# Antibody swaps against an MTTase N-terminal domain

The target is the MTTase N-terminal domain of tRNA-2-methylthio-N(6)-dimethylallyladenosine synthase from *Syntrophobacter fumaroxidans*.

Target sequence: RYLYVRTFGCQMNEYDSQRALRLLCAVGYRPTSDIADADVIFLNTCSVRDKAEQKVYSFLGRLRRLKAHRPWLKIVVAGCVAQQLGDGLLKRFEHVDLVVGTRGIGSIASLLEEVER

Starting antibody Fv, each chain numbered sequentially: VH: QVQLQQSGPRLVRPSQTLSLTCAISGDSVSNLGSSWSWIRQSPSRGLEWLGRTTAVLKGENDYAVSVKSRITVNPDTSRNQFTLQLNSVTPEDTALYYCARSHREDPRRPRRYFDYWGQGTLVTVSS VL: QSALTQPASVSGSPGQSITISCTGTSSNIGLGYAVNWYQQHPDKAPKVLLYEDSKRASGVSSRFSGSKSGNTASLTISGLQAEDQADYHCSSLNYINEIVFGGGTKLTVL

The predicted pose of the binder on its target:
């Protein structure tokens, strides 16, 4: 299973993105840098400004087509946008499978396993 | 089979835009199993991947950090080609430029390597 | 300055085995990203030899083998032949979704 990680924002988000990548690779995921080949997309967001937040929403909107062609694809949104909006992200973006606040990143492997059931 | 044919100017002045075209035969720029990249080669830096476009995520290209502020890669479905634009060039952008395909051999497997390359275009940036 | 470090040159005699190293960091090879190897003859585009660290592309001789441990990948060419004289490039991916290359290694067959 291939994992794609994309980070929007600051250096603290990059630390959490690398942590999530290590945790998922430890349970058998392989990293990819090509989003079109991913089985899991992990989006780590650090947005407290309207402009950066709109980039995340625009990107999420484009992922709908990718999931239509890869129905097994799981899309995970984490970081500040996920922390602020919580379940509201799932209502706005039906193709998002998991929303993880900043405190939930340490549990990402178990949370993702629950979503796959 | 798949062929990539490059075209474009070989001399570009500093501060101008470098533009190259890669015409595709034997595959489609809109093929969901393929992605399309620009790679350059210079004696000082070797091979450098610059960016890629892929049909399934149109409008969301990946670019190398070193050129991200200056690069655009555009697919053209009607002409079955893709282009490179590199703005504000300097002599450090002098290189042999390649276009290349990476392709998914198995629908369930990721794209893994560059299997077809264009012939290369030596672009000199000089006044 | 290349993201992956390769020796600038290596040499060997026909029939010998040689190994070319490709050393990255904990942000690329060390995170588990796959390594590819390309052969490039003069005035030609690169041609893939190995992908996913050790898998041979179609038509590639079993004389070419690869391995990876920690931050370092290796290409081994056994039974060295004159036509193996070429430049060899490694590539990997990184966590910011780039494709990165080594600086290249010129192999001379003496």
């Amino acid at each position: 299973r291939y994992l794609y990680v994309r980070t929007f924002g600051c250096q603290m988000n990059e630390y959490d993105s690398q942590r999530a990548l290590r945790l998922l690779c430890a349970v058998g995921y392989r990293p990819t840098s090509d989003i079109a080949d991913a089985d899991v997309i992990f989006l780590n967001t650090c947005s407290v400004r309207d402009k950066a937040e709109q980039k995340v929403y625009s990107f999420l909107g484009r992922l709908r087509r990718l999931k239509a062609h890869r129905p097994w694809l799981k899309i995970v949104v984490a970081g500040c946008v996920a922390q602020q909006l919580g379940d509201g992200l799932l209502k706005r973006f039906e193709h998002v499978d998991l929303v993880v606040g900043t405190r939930g990143i340490g549990s990402i492997a178990s949370l993702l396993e629950e979503v796959e059931r | 089979q798949v062929q990539l044919q490059q075209s474009g100017p070989r001399l570009v002045r500093p501060s101008q835009t470098l533009s190259l075209t890669c015409a595709i035969s034997g595959d489609s720029v809109s093929n969901l199993g393929s992605s399309w990249s620009w790679i350059r080669q210079s004696p000082s830096r070797g091979l450098e991947w610059l960016g890629r476009t892929t049909a399934v995520l149109k409008g969301e290209n990946d670019y190398a950090v070193s050129v991200k502020s200056r690069i655009t890669v555009n697919p053209d479905t009607s002409r079955n080609q893709f282009t490179l634009q590199l703005n504000s060039v300097t002599p450090e952008d002098t290189a042999l430029y390649y276009c290349a395909r990476s392709h998914r051999e198995d629908p369930r497997r990721p794209r893994r390597y560059f299997d077809y390359w264009g012939q290369g275009t030596l672009v000199t940036v000089s006044s | 300055q290349s993201a992956l470090t390769q020796p600038a040159s290596v040499s060997g005699s026909p029939g010998q085995s040689i190994t070319i190293s490709c050393t990255g960091t904990s942000s690329n090879i060390g995170l588990g990203y796959a390594v590819n190897w390309y052969q490039q003859h003069p005035d030609k585009a690169p041609k893939v030899l190995l992908y996913e660290d050790s898998k041979r592309a179609s038509g590639v001789s079993s004389r070419f083998s690869g391995s990876k441990s920690g931050n370092t990948a290796s290409l081994t060419i056994s039974g060295l032949q004159a036509e193996d004289q070429a430049d060899y490039h490694c590539s990997s991916l990184n966590y910011i979704n780039e494709i990165v290359f080594g600086g290249g290694t010129k192999l001379t067959v003496l």

Nothing here is measured in a lab: both the structures and the effect of each swap are computed predictions.

## The light-chain loops

What do light N28D in CDR-L1 and light Y95F in CDR-L3 do together?

Result: The pair is predicted to strengthen binding and enters the working design. Light Tyr95 rests against target Gln18, while phenylalanine, lacking the hydroxyl, also reaches target Glu14. Light position 28 makes no lasting contact in either form. The ring is the likelier contributor, but the swaps are not tested separately.

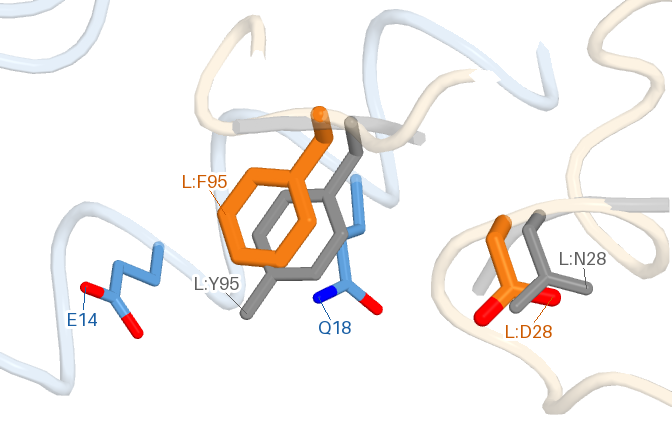
Light Y95F and N28D, with old side chains in gray, new ones in orange, and target Glu14 and Gln18 in blue. These views use one predicted model apiece and draw its polar contacts as dashes; a bond that most other predictions lack is treated as absent in the text.

What happens with light N97D in CDR-L3?

Result: It is predicted to weaken binding greatly and is dropped. Light Asn97 lies against target Tyr4 and Ser33, hydrogen-bonding to Tyr4 and the Val5 backbone. The aspartate design cannot be placed reliably on the target. Aspartate adds a charge and lacks the amide's hydrogen-bond donor, which this site probably needs.

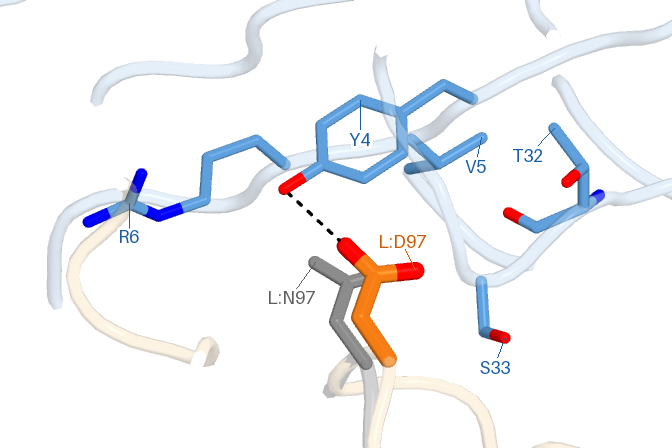
Light N97D with target Tyr4, Val5 and Ser33.

## The acidic patch and surrounding contacts

How does the design respond to heavy G59D in CDR-H2 with heavy R112S in CDR-H3?

Result: Binding is predicted to weaken sharply, so neither stays. In the working design, heavy Arg112 forms salt bridges with target Asp34 and Asp37, and heavy Gly59 grazes target Arg62. The new design has no dependable pose. Serine cannot replace those charge pairs, though losing a flexible glycine may also matter.

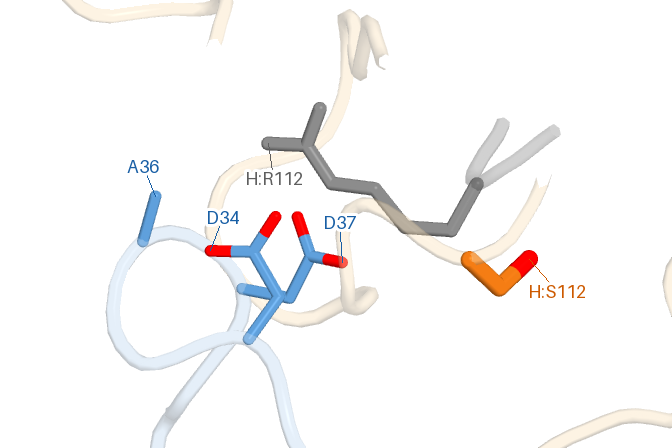
Heavy R112S laid onto the earlier design's pose, with target Asp34, Ala36 and Asp37.

What if heavy R112S comes with light L31G in CDR-L1?

Result: This pair is also predicted to weaken binding greatly and is set aside. Light Leu31 sits against target Gln18, Leu21 and Arg22, a surface glycine has no side chain to cover. With the pose uncertain and heavy Arg112 gone too, the loss cannot be assigned to one swap.

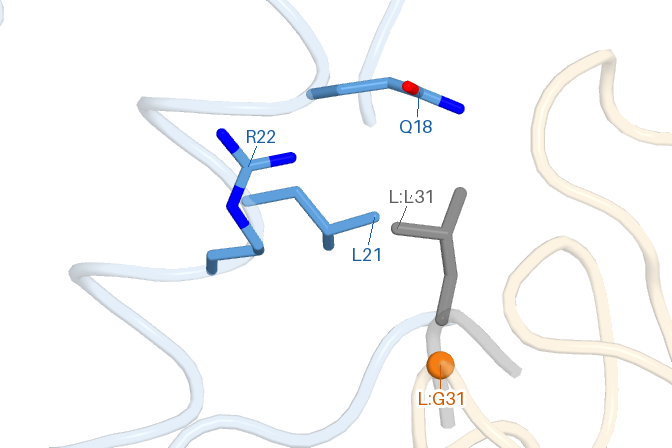
Light L31G with target Gln18, Leu21 and Arg22.

What follows from heavy R52K in CDR-H2 plus heavy R108V in CDR-H3?

Result: A large weakening of binding is predicted, and both arginines stay. Heavy Arg52 hydrogen-bonds to the backbone of target Ser33, and heavy Arg108 leans on target Trp72. No trustworthy pose emerges after the swaps. Both replacements are shorter, so either might fall short of its partner.

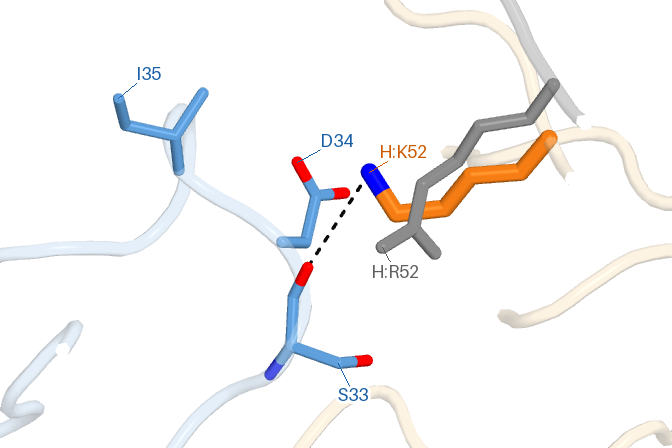
Heavy R52K with target Ser33, Asp34 and Ile35.

How does light F95N in CDR-L3 fare?

Result: It is predicted to weaken binding severely, so light Phe95 remains. The ring packs against target Glu14 and Gln18, whereas the asparagine design has no clear placement. A small polar group probably cannot cover this helix as an aromatic ring does.

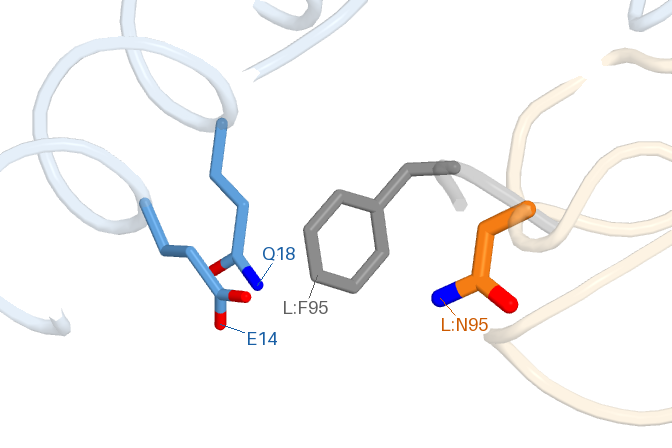
Light F95N with target Glu14 and Gln18.

What does heavy R112H do on its own?

Result: The swap is predicted to weaken binding and is not kept. Histidine makes no steady contact, so this position's salt bridges to target Asp34 and Asp37 disappear. Some contacts shift elsewhere too, but this single swap suggests that the acidic patch favors arginine's reach and positive charge.

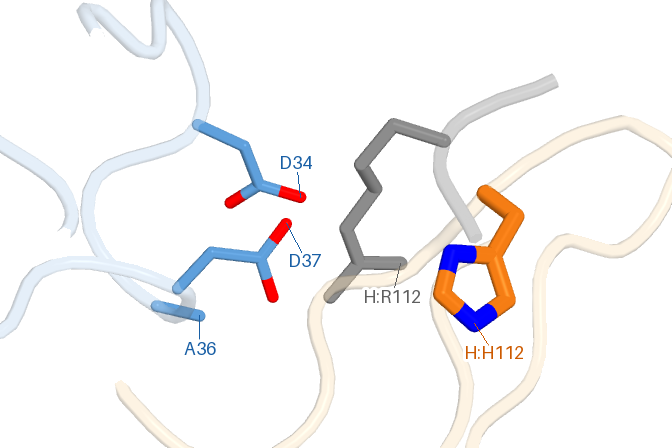
Heavy R112H with target Asp34, Ala36 and Asp37.

What about heavy R104H and R112E, both in CDR-H3?

Result: Together they are predicted to weaken binding greatly, and the working design stands. Heavy Arg104 hydrogen-bonds to the target Ala36 backbone and pairs with Asp37, though it lies near the like-charged target Arg70. The new pose is unresolved. Histidine may lose those bonds, and the target's aspartates may repel heavy Glu112.

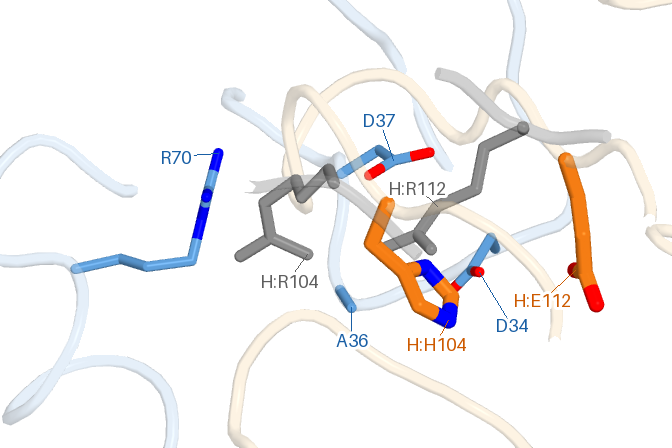
Heavy R104H and R112E laid onto the earlier design's pose, with target Asp34, Ala36, Asp37 and Arg70.

## The heavy-chain loops and their light-chain neighbors

What is the effect of heavy E60Q in CDR-H2 with light I96T in CDR-L3?

Result: The pair is predicted to strengthen binding greatly, and both are carried forward. Heavy position 60 keeps its packing against target Phe59 but loses its salt bridge to Arg62. Light position 96 has no stable contact before or after, although the backbone of nearby light Asn94 gains a hydrogen bond to target Ser33. These contacts do not explain so large a gain.

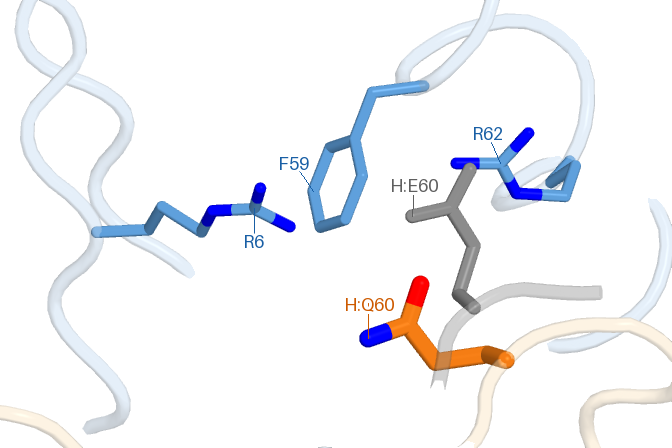
Heavy E60Q with target Arg6, Phe59 and Arg62.

How does light Y33W in CDR-L1 affect the design?

Result: Binding is predicted to weaken sharply, so the tyrosine stays. Light Tyr33 fits against target Leu21, Pro31 and Thr32. Tryptophan yields no reliable pose, perhaps because its double ring is too bulky for that space.

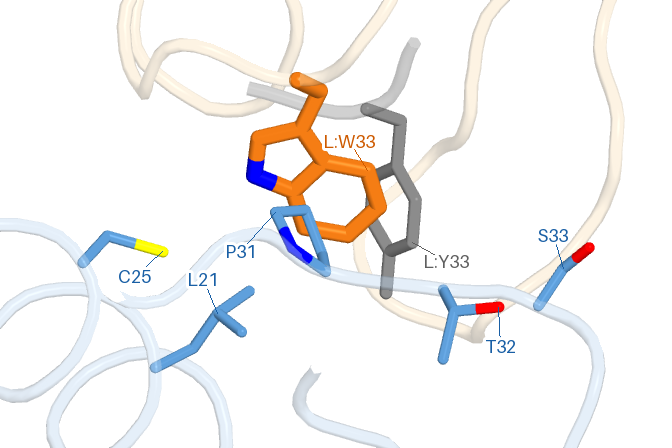
Light Y33W with target Leu21, Pro31 and Thr32.

What comes of heavy L32Q in CDR-H1 with heavy R108W in CDR-H3?

Result: These swaps are predicted to weaken binding greatly and are discarded. Heavy Leu32 packs against target His69, while glutamine only brushes His69 and Ala36. Heavy Trp108 loses the arginine's contact with target Trp72, and heavy Arg52 loses its salt bridge to target Asp34. Poorer packing at either swapped position could contribute.

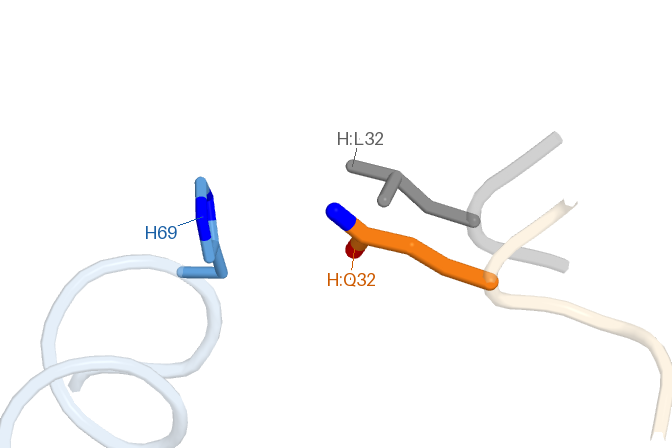
Heavy L32Q with target His69.

What do heavy A55S in CDR-H2 and light E98G in CDR-L3 change?

Result: They are predicted to weaken binding severely, and neither is retained. Heavy Ala55 only skims target Arg65, as light Glu98 does target Ser33, yet the new design cannot be placed with confidence. Such faint contacts do not explain the loss; altered loop shape is one possibility.

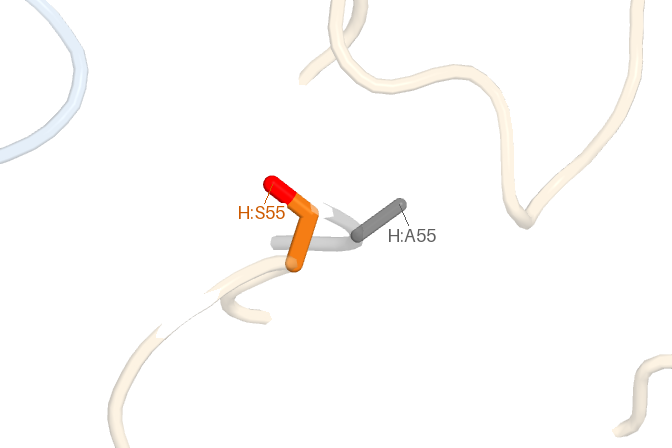
Heavy A55S, with no target residue near enough to be drawn.

## Around target Ser33 and Arg62

What happens with light L93S in CDR-L3?

Result: It is predicted to strengthen binding and joins the working design. Light Leu93 packs against target Thr32 and Ser33, whereas serine hydrogen-bonds to Ser33. Meanwhile, light Asn94 loses its backbone bond to that residue, and heavy Leu57 gains contact with target Leu63. A small hydroxyl side chain appears to suit this polar loop better than leucine does.

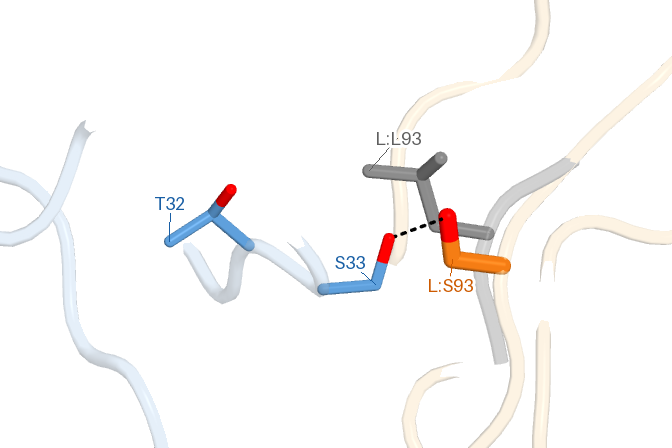
Light L93S with target Thr32 and Ser33.

What does heavy Q60E, a return to glutamate in CDR-H2, do?

Result: Binding is predicted to stay about the same, and the working design keeps glutamine. Heavy Gln60 now touches target Phe59 and hydrogen-bonds to Arg62. Glutamate packs against both and forms salt bridges with target Arg6 and Arg62, to no net benefit. The earlier paired gain may therefore owe something to light I96T or depend on surrounding residues, but I96T is never tested alone.

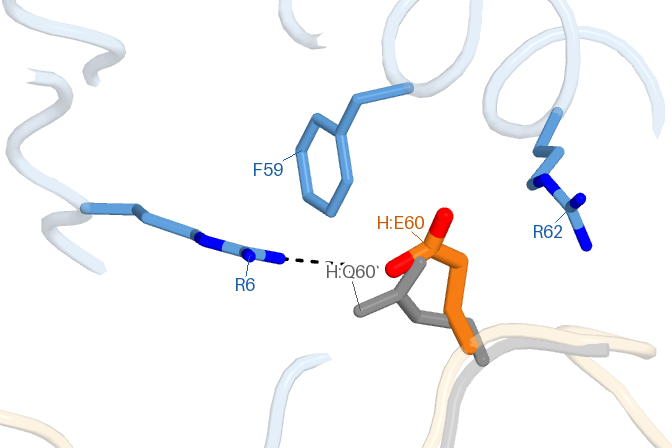
Heavy Q60E with target Arg6, Phe59 and Arg62.

## The whole interface

The best design carries heavy E60Q and light N28D, L93S, Y95F and I96T. Together, these swaps are predicted to strengthen binding greatly over the start.

Final sequence: VH: QVQLQQSGPRLVRPSQTLSLTCAISGDSVSNLGSSWSWIRQSPSRGLEWLGRTTAVLKGQNDYAVSVKSRITVNPDTSRNQFTLQLNSVTPEDTALYYCARSHREDPRRPRRYFDYWGQGTLVTVSS VL: QSALTQPASVSGSPGQSITISCTGTSSDIGLGYAVNWYQQHPDKAPKVLLYEDSKRASGVSSRFSGSKSGNTASLTISGLQAEDQADYHCSSSNFTNEIVFGGGTKLTVL

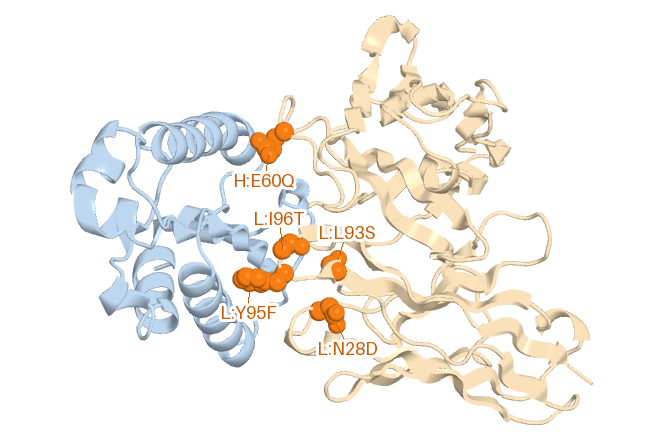
The final complex, with the target in pale blue, the binder in pale orange, and side chains that differ from the start as orange spheres.

On the heavy chain, the predictions favor long, positive side chains facing target Asp34 and Asp37, most clearly Arg112, with Arg104 alongside. Heavy Leu32, Val56 and Leu57 supply hydrophobic packing in the modelled complex, and heavy position 60 accepts glutamine or glutamate.

On the light chain, they favor phenylalanine at 95 against the target helix around Gln18, a neutral amide at 97 beside target Tyr4 and Val5, serine at 93 for target Ser33, and tyrosine at 33 against target Pro31 and Thr32.

The predictions argue against aspartate at light 97, a small polar residue at light 95, tryptophan at light 33, and giving up heavy Arg112. Replacing heavy Leu32, Arg52, Ala55, Gly59, Arg104 or Arg108, or light Leu31 or Glu98, also calls for caution, although that evidence comes only from paired swaps.